# Shaping a minibinder against a DUF402 protein

Target, a DUF402 domain-containing protein from Alicyclobacillaceae: MALREGRVQQIHKREERGIDRSNEPFVIEKLVRRPGLVVVQRPAFEQGYTNHLREIYPQWGIAVSTCMDKGVPVKHPRLRFDHYVDLVKVWEDQEYIYVEDMYVDVLLYERSYYHIIDLEEFGQAIFSRQMSLAEARRVLDNTQRFVDSFKRSRLSYQVWKHKYGVHRRYP

Starting binder, 75 residues: MRRSAAERALLFSIIRRVVRLLLDAGQSDRTIERQIEAFLRFARRAVGDDDDGFDREADDIRREMRRALRRRARR

Predicted structure:
Amino acid sequence: MALREGRVQQIHKREERGIDRSNEPFVIEKLVRRPGLVVVQRPAFEQGYTNHLREIYPQWGIAVSTCMDKGVPVKHPRLRFDHYVDLVKVWEDQEYIYVEDMYVDVLLYERSYYHIIDLEEFGQAIFSRQMSLAEARRVLDNTQRFVDSFKRSRLSYQVWKHKYGVHRRYP
Amino acid sequence: MRRSAAERALLFSIIRRVVRLLLDAGQSDRTIERQIEAFLRFARRAVGDDDDGFDREADDIRREMRRALRRRARR
């Protein structure tokens, strides 16, 4: 089984660095590990905010990304979403945590609605056999579970975190 | 390469799940229709022109989509 090139983020467990999905090194400003949660903060890689926060929930098969401007959550500069949800597969070895992009993404608009995107890439991966049908079903099951729980959280990621995710706050 | 009957059934269950997820999402009806049609086009290419039942299954999915979109419009 071959890893999908350009789709796996690598987070070094001890050193303040990682390798992003474009195979470029990045600095880790903050790494927090809890049962069921990995939090990675890095410098912004686009204009319009200062830091990128990624909250990874391995048991849910999702990673939630938020643009931060000097410690305050802000909407994405161009697309105006509040949070970007990746469907992911997560594993680790002695040195790294690996976060693999599973093609389906969900844009969250706090207290309003959500959009599901990148289904063309998801379809391409299935139909070219880069992703098995069993994996595709699992990704869609995880997508369904998340969006159902998000709806039960009044379409709020903050409420969702308290009900289903990790309830702890961190700086 | 031809997919087995079991694989084909699983493929269509996946397509139907994609449709249901999109119908519950916040995109406009027009965007949802485009996304589903794009997904069906990829599926068509993957199964090939010699799959006699694909067009029937895809048409069933389109009918389900249209019924659901009408229900959304009434709300």
């Amino acid at each position: 089984m071959a890893l999908r090139e350009g789709r796996v983020q690598q987070i070094h467990k001890r050193e303040e660095r990682g390798i992003d999905r474009s195979n470029e090194p990045f600095v880790i400003e903050k790494l927090v590990r809890r049962p069921g949660l990995v939090v990675v903060q890095r410098p912004a890689f686009e204009q319009g905010y200062t830091n990128h926060l990624r909250e990874i929930y391995p048991q849910w098969g999702i990673a939630v990304s938020t643009c931060m401007d000097k410690g305050v959550p802000v909407k994405h500069p161009r697309l105006r979403f509040d949070h970007y949800v990746d469907l992911v597969k997560v594993w680790e070895d002695q040195e790294y945590i690996y976060v693999e992009d599973m093609y389906v993404d969900v844009l969250l608009y706090e207290r309003s609605y959500y959009h599901i995107i990148d289904l063309e890439e998801f379809g391409q991966a299935i139909f070219s056999r880069q992703m098995s049908l069993a994996e595709a079903r699992r990704v869609l099951d995880n997508t369904q579970r998340f969006v159902d729980s998000f709806k039960r959280s009044r379409l709020s990621y903050q409420v969702w975190k308290h009900k289903y995710g990790v309830h702890r706050r961190y700086p | 390469m031809r997919r087995s009957a079991a694989e084909r059934a699983l493929l269509f269950s996946i397509i139907r799940r994609v449709v249901r997820l999109l119908l519950d999402a916040g995109q406009s009806d027009r965007t949802i229709e485009r996304q589903i049609e794009a997904f069906l086009r990829f599926a068509r290419r993957a199964v090939g022109d010699d799959d006699d039942g694909f067009d029937r299954e895809a048409d069933d999915i389109r009918r389900e989509m249209r019924r659901a979109l009408r229900r959304r419009a009434r709300r």

The site centred on two target helices, whose hydrophobic Leu119, Phe127, Leu133 and Leu140 lay among charged Glu120, Arg137 and Asp141. A strand contributed Tyr114 to Ile116. Binder helix 1 ran along Leu133 and Leu140, the following loop met the strand, and helix 2 covered Phe127. Throughout, residues numbered above 100 are the target's, and the rest are the binder's.

All structures and effects on binding were computational predictions, not measurements. Each mutant was built on and compared with the best design so far, called the parent.

## Mutant 1

With Ile14Leu, Arg17Gln, Asp24Glu and Glu57Ala, recognition of the target was predicted to stay about the same. In helix 1, Leu14 additionally reached Ala136 and Arg137, while Gln17 traded a salt bridge to Asp141 for hydrogen bonds. Glu24 gained a hydrogen bond to Gln144 but approached the like charge of Asp148. Position 57, in helix 3, lay outside the interface. Gains and losses may have cancelled, and the starting design remained the parent.

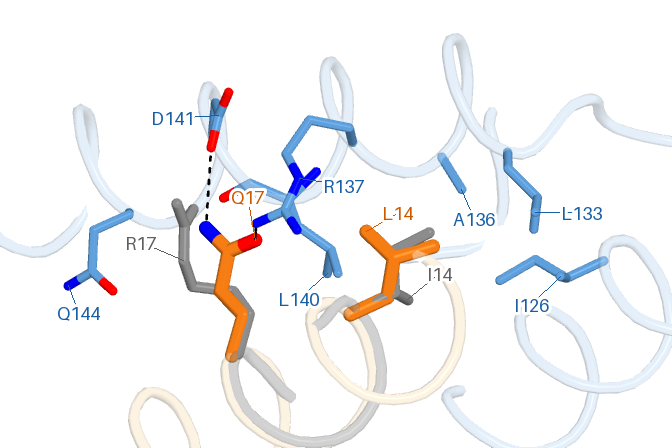
Ile14Leu and Arg17Gln near Arg137, Leu140 and Asp141, with old side chains gray, new ones orange and target residues blue. Each close-up shows one of several predicted models, with close polar atoms joined by dashes; the text counts only contacts that most of the models share.

## Mutant 2

Ile14Leu, Gln35Ile, Phe39Trp and Phe42Leu improved predicted affinity over the parent. In helix 2, Trp39 kept aromatic packing against Phe122 and Phe127, reached Ile126, and hydrogen-bonded to the Leu119 backbone, which a phenylalanine ring cannot do. Ile35 exchanged a hydrogen bond to the Ile116 backbone for hydrophobic contact with Leu119.

Leu42 shifted from Glu120 to Gly123 and Gln124, and Arg34 formed a salt bridge with Glu120. Leu14 lay against Arg137 and Leu140, while Asp24 lost its bonds to Tyr114 and Lys151. A better-fitting helix 2 plausibly explained the gain, although no mutation was isolated. All four were carried forward.

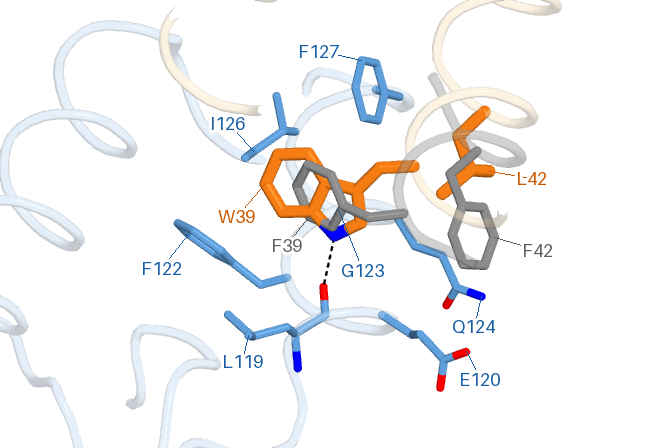
Phe39Trp and Phe42Leu beside Leu119, Gly123, Ile126 and Phe127.

## Mutant 3

Against the parent, Arg3Gly, Leu14Asp, Gln27Asp and Leu42Val lost heavily on predicted binding. Asp14 formed a salt bridge with Arg137 but placed a charge against hydrophobic Leu140, probably at a cost. The smaller Val42 retained only Phe127. In the loops, Gly3 left the target and Asp27 bonded to His115 instead of the Ile116 backbone. Any of these could have contributed.

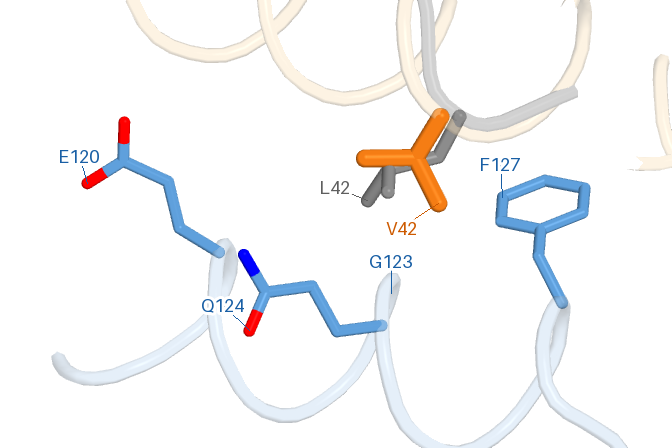
Leu42Val with Gly123, Gln124 and Phe127.

## Mutant 4

With Leu11Val, Gln27Arg and Ala43Gly installed, the design was expected to bind about as well as the parent. Val11, in helix 1, kept Phe127 and added Leu133. Arg27 stayed against His115 without bonding to Ile116, and Gly43 only grazed Phe127. That loop bond and the alanine methyl therefore seemed dispensable. The parent was kept.

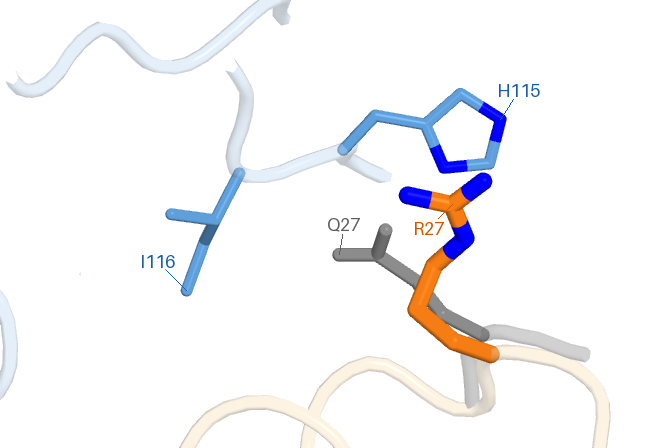
Gln27Arg beside His115 and Ile116.

## Mutant 5

Modelled binding after Leu11Met, Leu14Trp and Gln27Tyr was far worse than the parent's. Met11 and Tyr27 preserved their predecessors' contacts. Trp14 spread onto Ile126, Leu133 and Ala136, but Leu10, Val18 and Ile35 lost their packing on target leucines. The bulky indole may have wedged the surfaces apart.

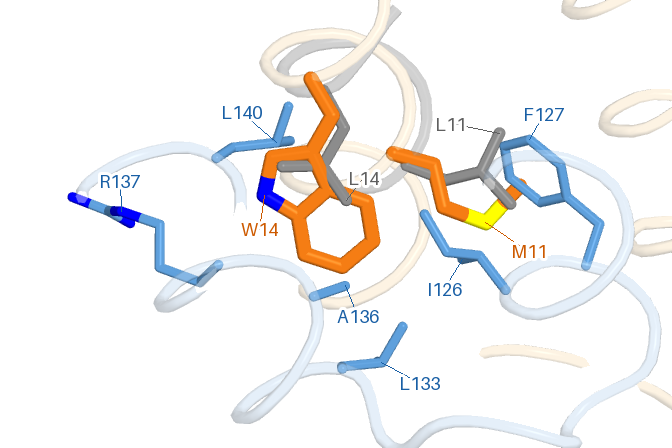
Leu14Trp and Leu11Met among Ile126, Phe127, Leu133 and Leu140.

## Mutant 6

Once Arg3Pro, Arg17Gln, Gln27Ala and Ala43Gly were made, predicted recognition continued essentially unaltered. Pro3 and Ala27 had no lasting target contact, and Gly43 nearly lost Phe127. Gln17 still lay on Leu140 and now hydrogen-bonded to Asp141; relief from repulsion by Arg137 perhaps offset the missing salt bridge. Neither loop side chain appeared essential, and the parent stood.

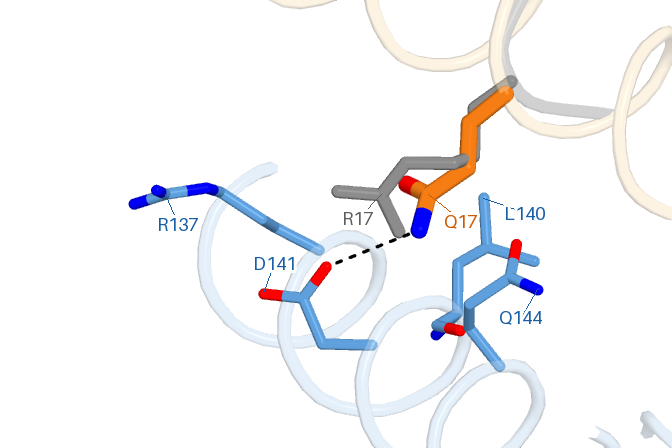
Arg17Gln near Arg137, Leu140 and Asp141.

## Mutant 7

Glu7Val, Ala25Arg and Ala38Met sharply diminished computed affinity. Val7 lost the packing that glutamate had made on Leu133. Arg25 still met Tyr114, and Met38 rested on Glu120, which alanine had hardly reached. Elsewhere, Gln27 came off His115 and Ile35 off Leu119. Crowding by arginine near the strand was one possible cause, but the contacts did not settle it.

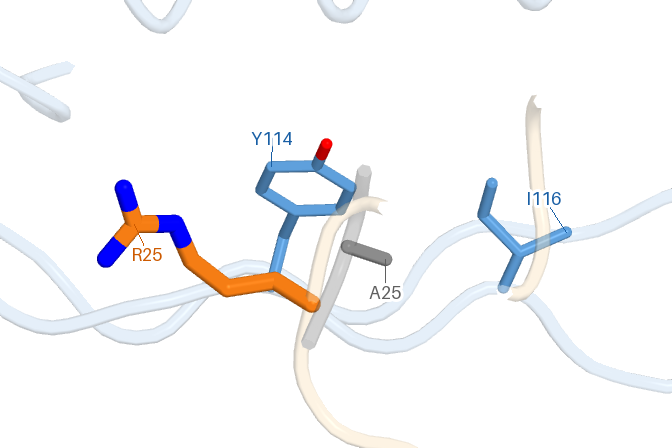
Ala25Arg beside Tyr114 and Ile116.

## Mutant 8

Against the parent, Arg17Phe, Leu21Thr and Leu22Met were predicted to lose on binding. Phe17 packed against Leu140 and Gln144 but could not pair with Asp141 as arginine and glutamine had. Thr21 hydrogen-bonded to Gln144 yet no longer reached Thr143, while Met22 stayed on Leu119. Poorer complementarity at 17 or 21 seemed the likeliest explanation.

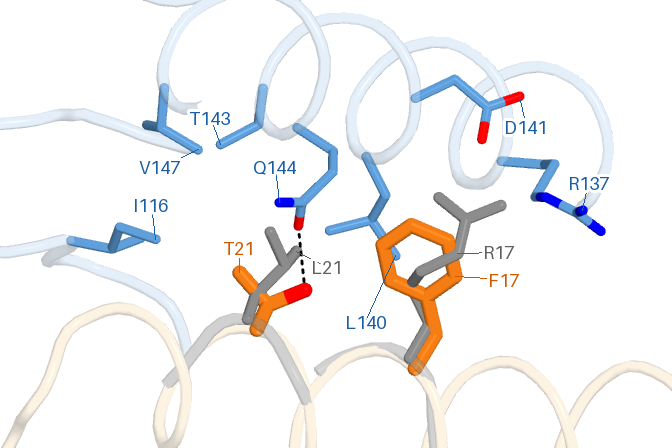
Arg17Phe and Leu21Thr with Leu140, Asp141, Thr143 and Gln144.

## Mutant 9

With Leu10Glu, Leu11Val and Ala46Phe installed, the design was predicted to be a superior binder. Glu10, in helix 1, kept contact with Leu133 and added a salt bridge to Arg137, which also gained a hydrogen bond with Ser13. In helix 2, Phe46 covered Phe127, Arg129 and Leu133, where alanine had merely brushed Phe127. Val11 again added Leu133.

Since Leu11Val had already appeared in a tie, the charge pair or the new ring probably mattered more. All three mutations entered the new parent.

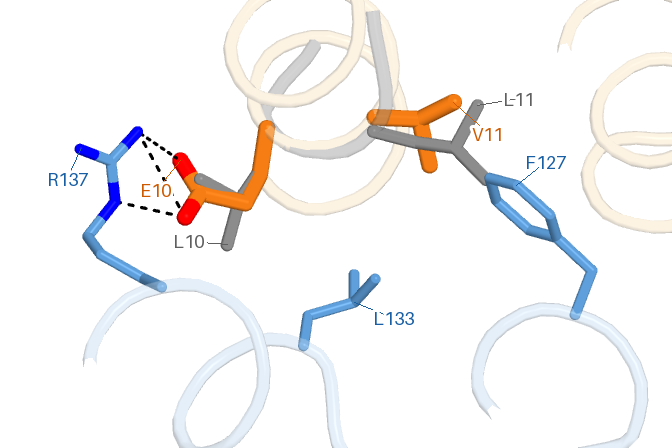
Leu10Glu and Leu11Val near Phe127, Leu133 and Arg137.

## Mutant 10

Computed binding after Leu21Phe, Leu22Trp, Gln27His and Phe46Gln was far below the parent's. Gln46 bonded to the Phe127 backbone but gave up Arg129 and Leu133. Phe21 exchanged Ile116 for Leu140, Trp22 remained on Leu119, and His27 kept the Ile116 bond while losing His115. Removing the ring at 46 and enlarging two neighbouring helix 1 residues may both have hurt.

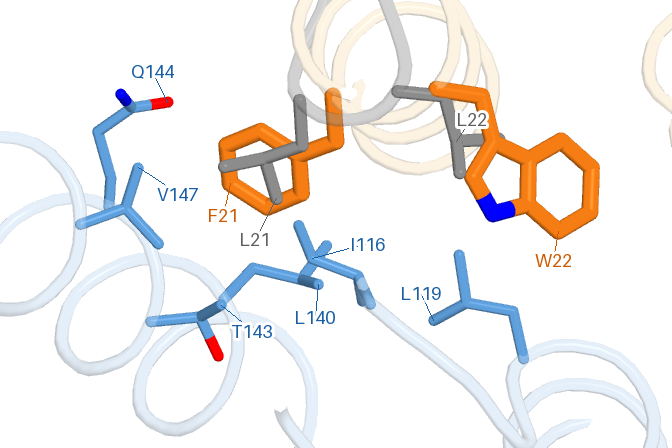
Leu21Phe and Leu22Trp among Ile116, Leu119, Leu140 and Thr143.

## Mutant 11

With Phe12Ile, Ala43Gly and Glu57Ala, recognition was expected to remain much as before. Positions 12 and 57 had no persistent target contact in either form, and Gly43 again loosened its touch on Phe127. Such peripheral changes were consistent with a tie, and none was adopted.

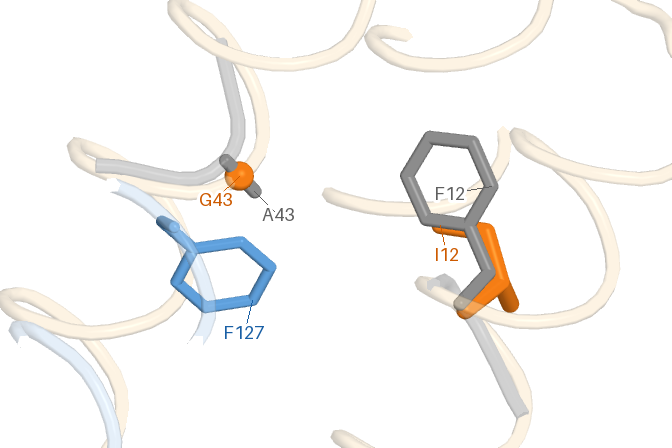
Ala43Gly and Phe12Ile, shown with Phe127.

## Mutant 12

Arg17Gln, Asp24Glu and Leu40Ile roughly retained the parent's predicted affinity. Gln17 replaced the salt bridge with hydrogen bonds to Arg137, Asp141 and the Leu140 backbone. The longer Glu24 engaged Gln144 and Lys151, which aspartate had scarcely reached, but repulsion from Asp148 may have cancelled the benefit. Position 40 stayed off the interface. The parent was unchanged.

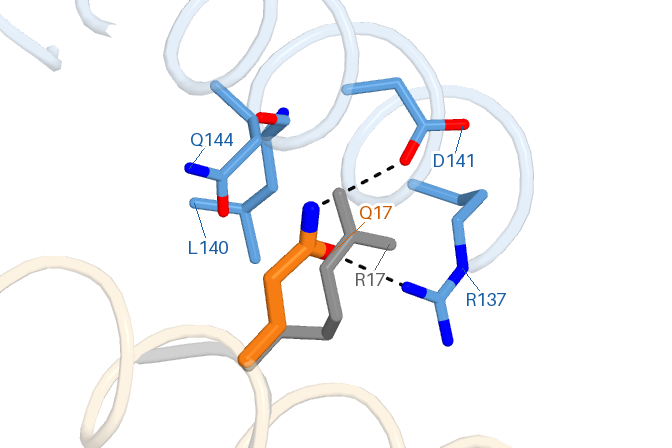
Arg17Gln with Arg137, Leu140, Asp141 and Gln144.

## Mutant 13

Against the parent, Arg2Ser, Val19Leu and Ala43Gly roughly tied on modelled binding. Neither loop position 2 nor helix position 19 engaged the target, before or after. Gly43 once more drew back from Phe127, reinforcing the inference that the methyl contributed little. Nothing was carried forward.

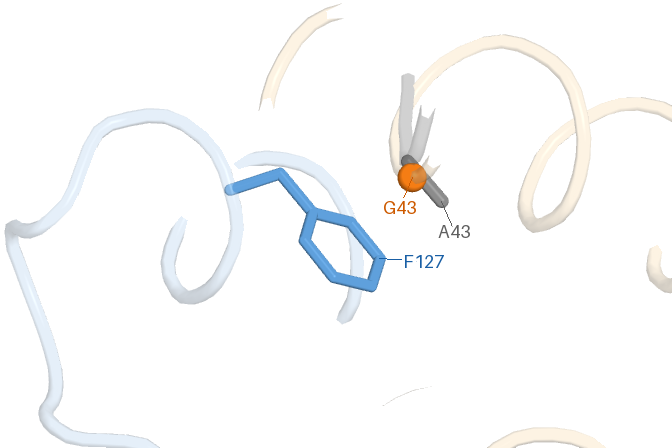
Ala43Gly beside Phe127.

## Mutant 14

With Glu10Gln, Leu21Met and Trp39Thr installed, the design was predicted to be an inferior binder. Neutral Gln10 lost the Arg137 salt bridge, and the Ser13 hydrogen bond also disappeared. Small Thr39 forfeited the Leu119 backbone bond and nearly all the tryptophan's packing. Met21 kept leucine's contacts and added Leu140, so positions 10 and 39 were the more plausible causes.

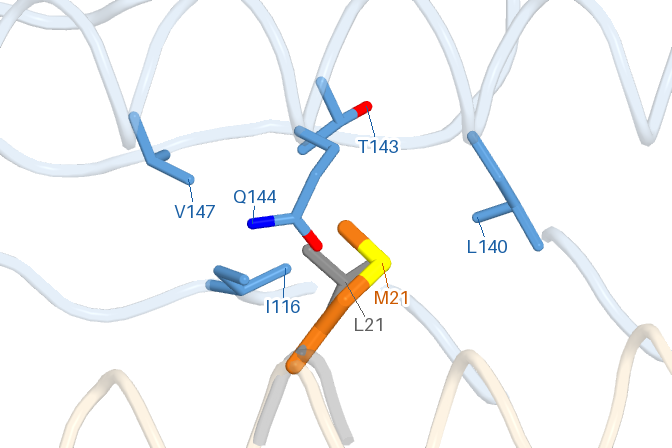
Leu21Met among Ile116, Leu140, Thr143 and Gln144.

## Mutant 15

Expected binding after Arg3Glu, Leu22Glu and Ala38Lys was on par with the parent's. Glu3 removed a positive charge near Arg129 without making a contact of its own. Glu22 still touched Leu119, presumably through its methylene groups, and Lys38 reached Glu120 and Gln124. These changes may have balanced the loss of Gln27's strand contacts and Ile35's packing on Leu119. The parent was retained.

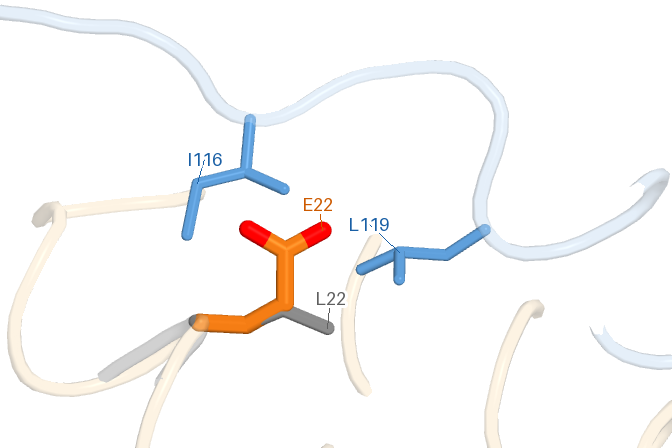
Leu22Glu beside Ile116 and Leu119.

## What the target wants from a binder

Mutant 9 was the best design overall and was predicted to bind better than the start. It carried Leu10Glu, Leu11Val, Ile14Leu, Gln35Ile, Phe39Trp, Phe42Leu and Ala46Phe.

Final sequence: MRRSAAERAEVFSLIRRVVRLLLDAGQSDRTIERIIEAWLRLARRFVGDDDDGFDREADDIRREMRRALRRRARR

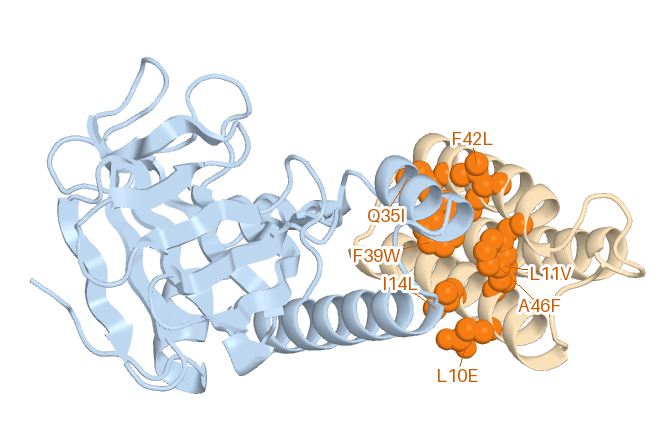
The final complex, with the target pale blue, the binder pale orange and side chains differing from the start as orange spheres.

On helix 2, the predictions favored broad hydrophobic coverage around Phe127: tryptophan at 39, which also bonded to the target backbone, and phenylalanine at 46, supported by aliphatic residues at 35 and 42. On helix 1, they favored leucines at 14 and 21, glutamate at 10 facing Arg137, and arginine or glutamine at 17 facing Asp141. Positions 3, 24 and 43 appeared forgiving, and 22 and 27 accepted some replacements.

The predictions disfavored designs with aspartate or tryptophan at 14, an aromatic ring at 17, a replacement for Leu21, valine at 7 together with arginine at 25 and methionine at 38, or smaller polar residues at 39 and 46. Because mutations always came in groups, each single-position preference remained an inference.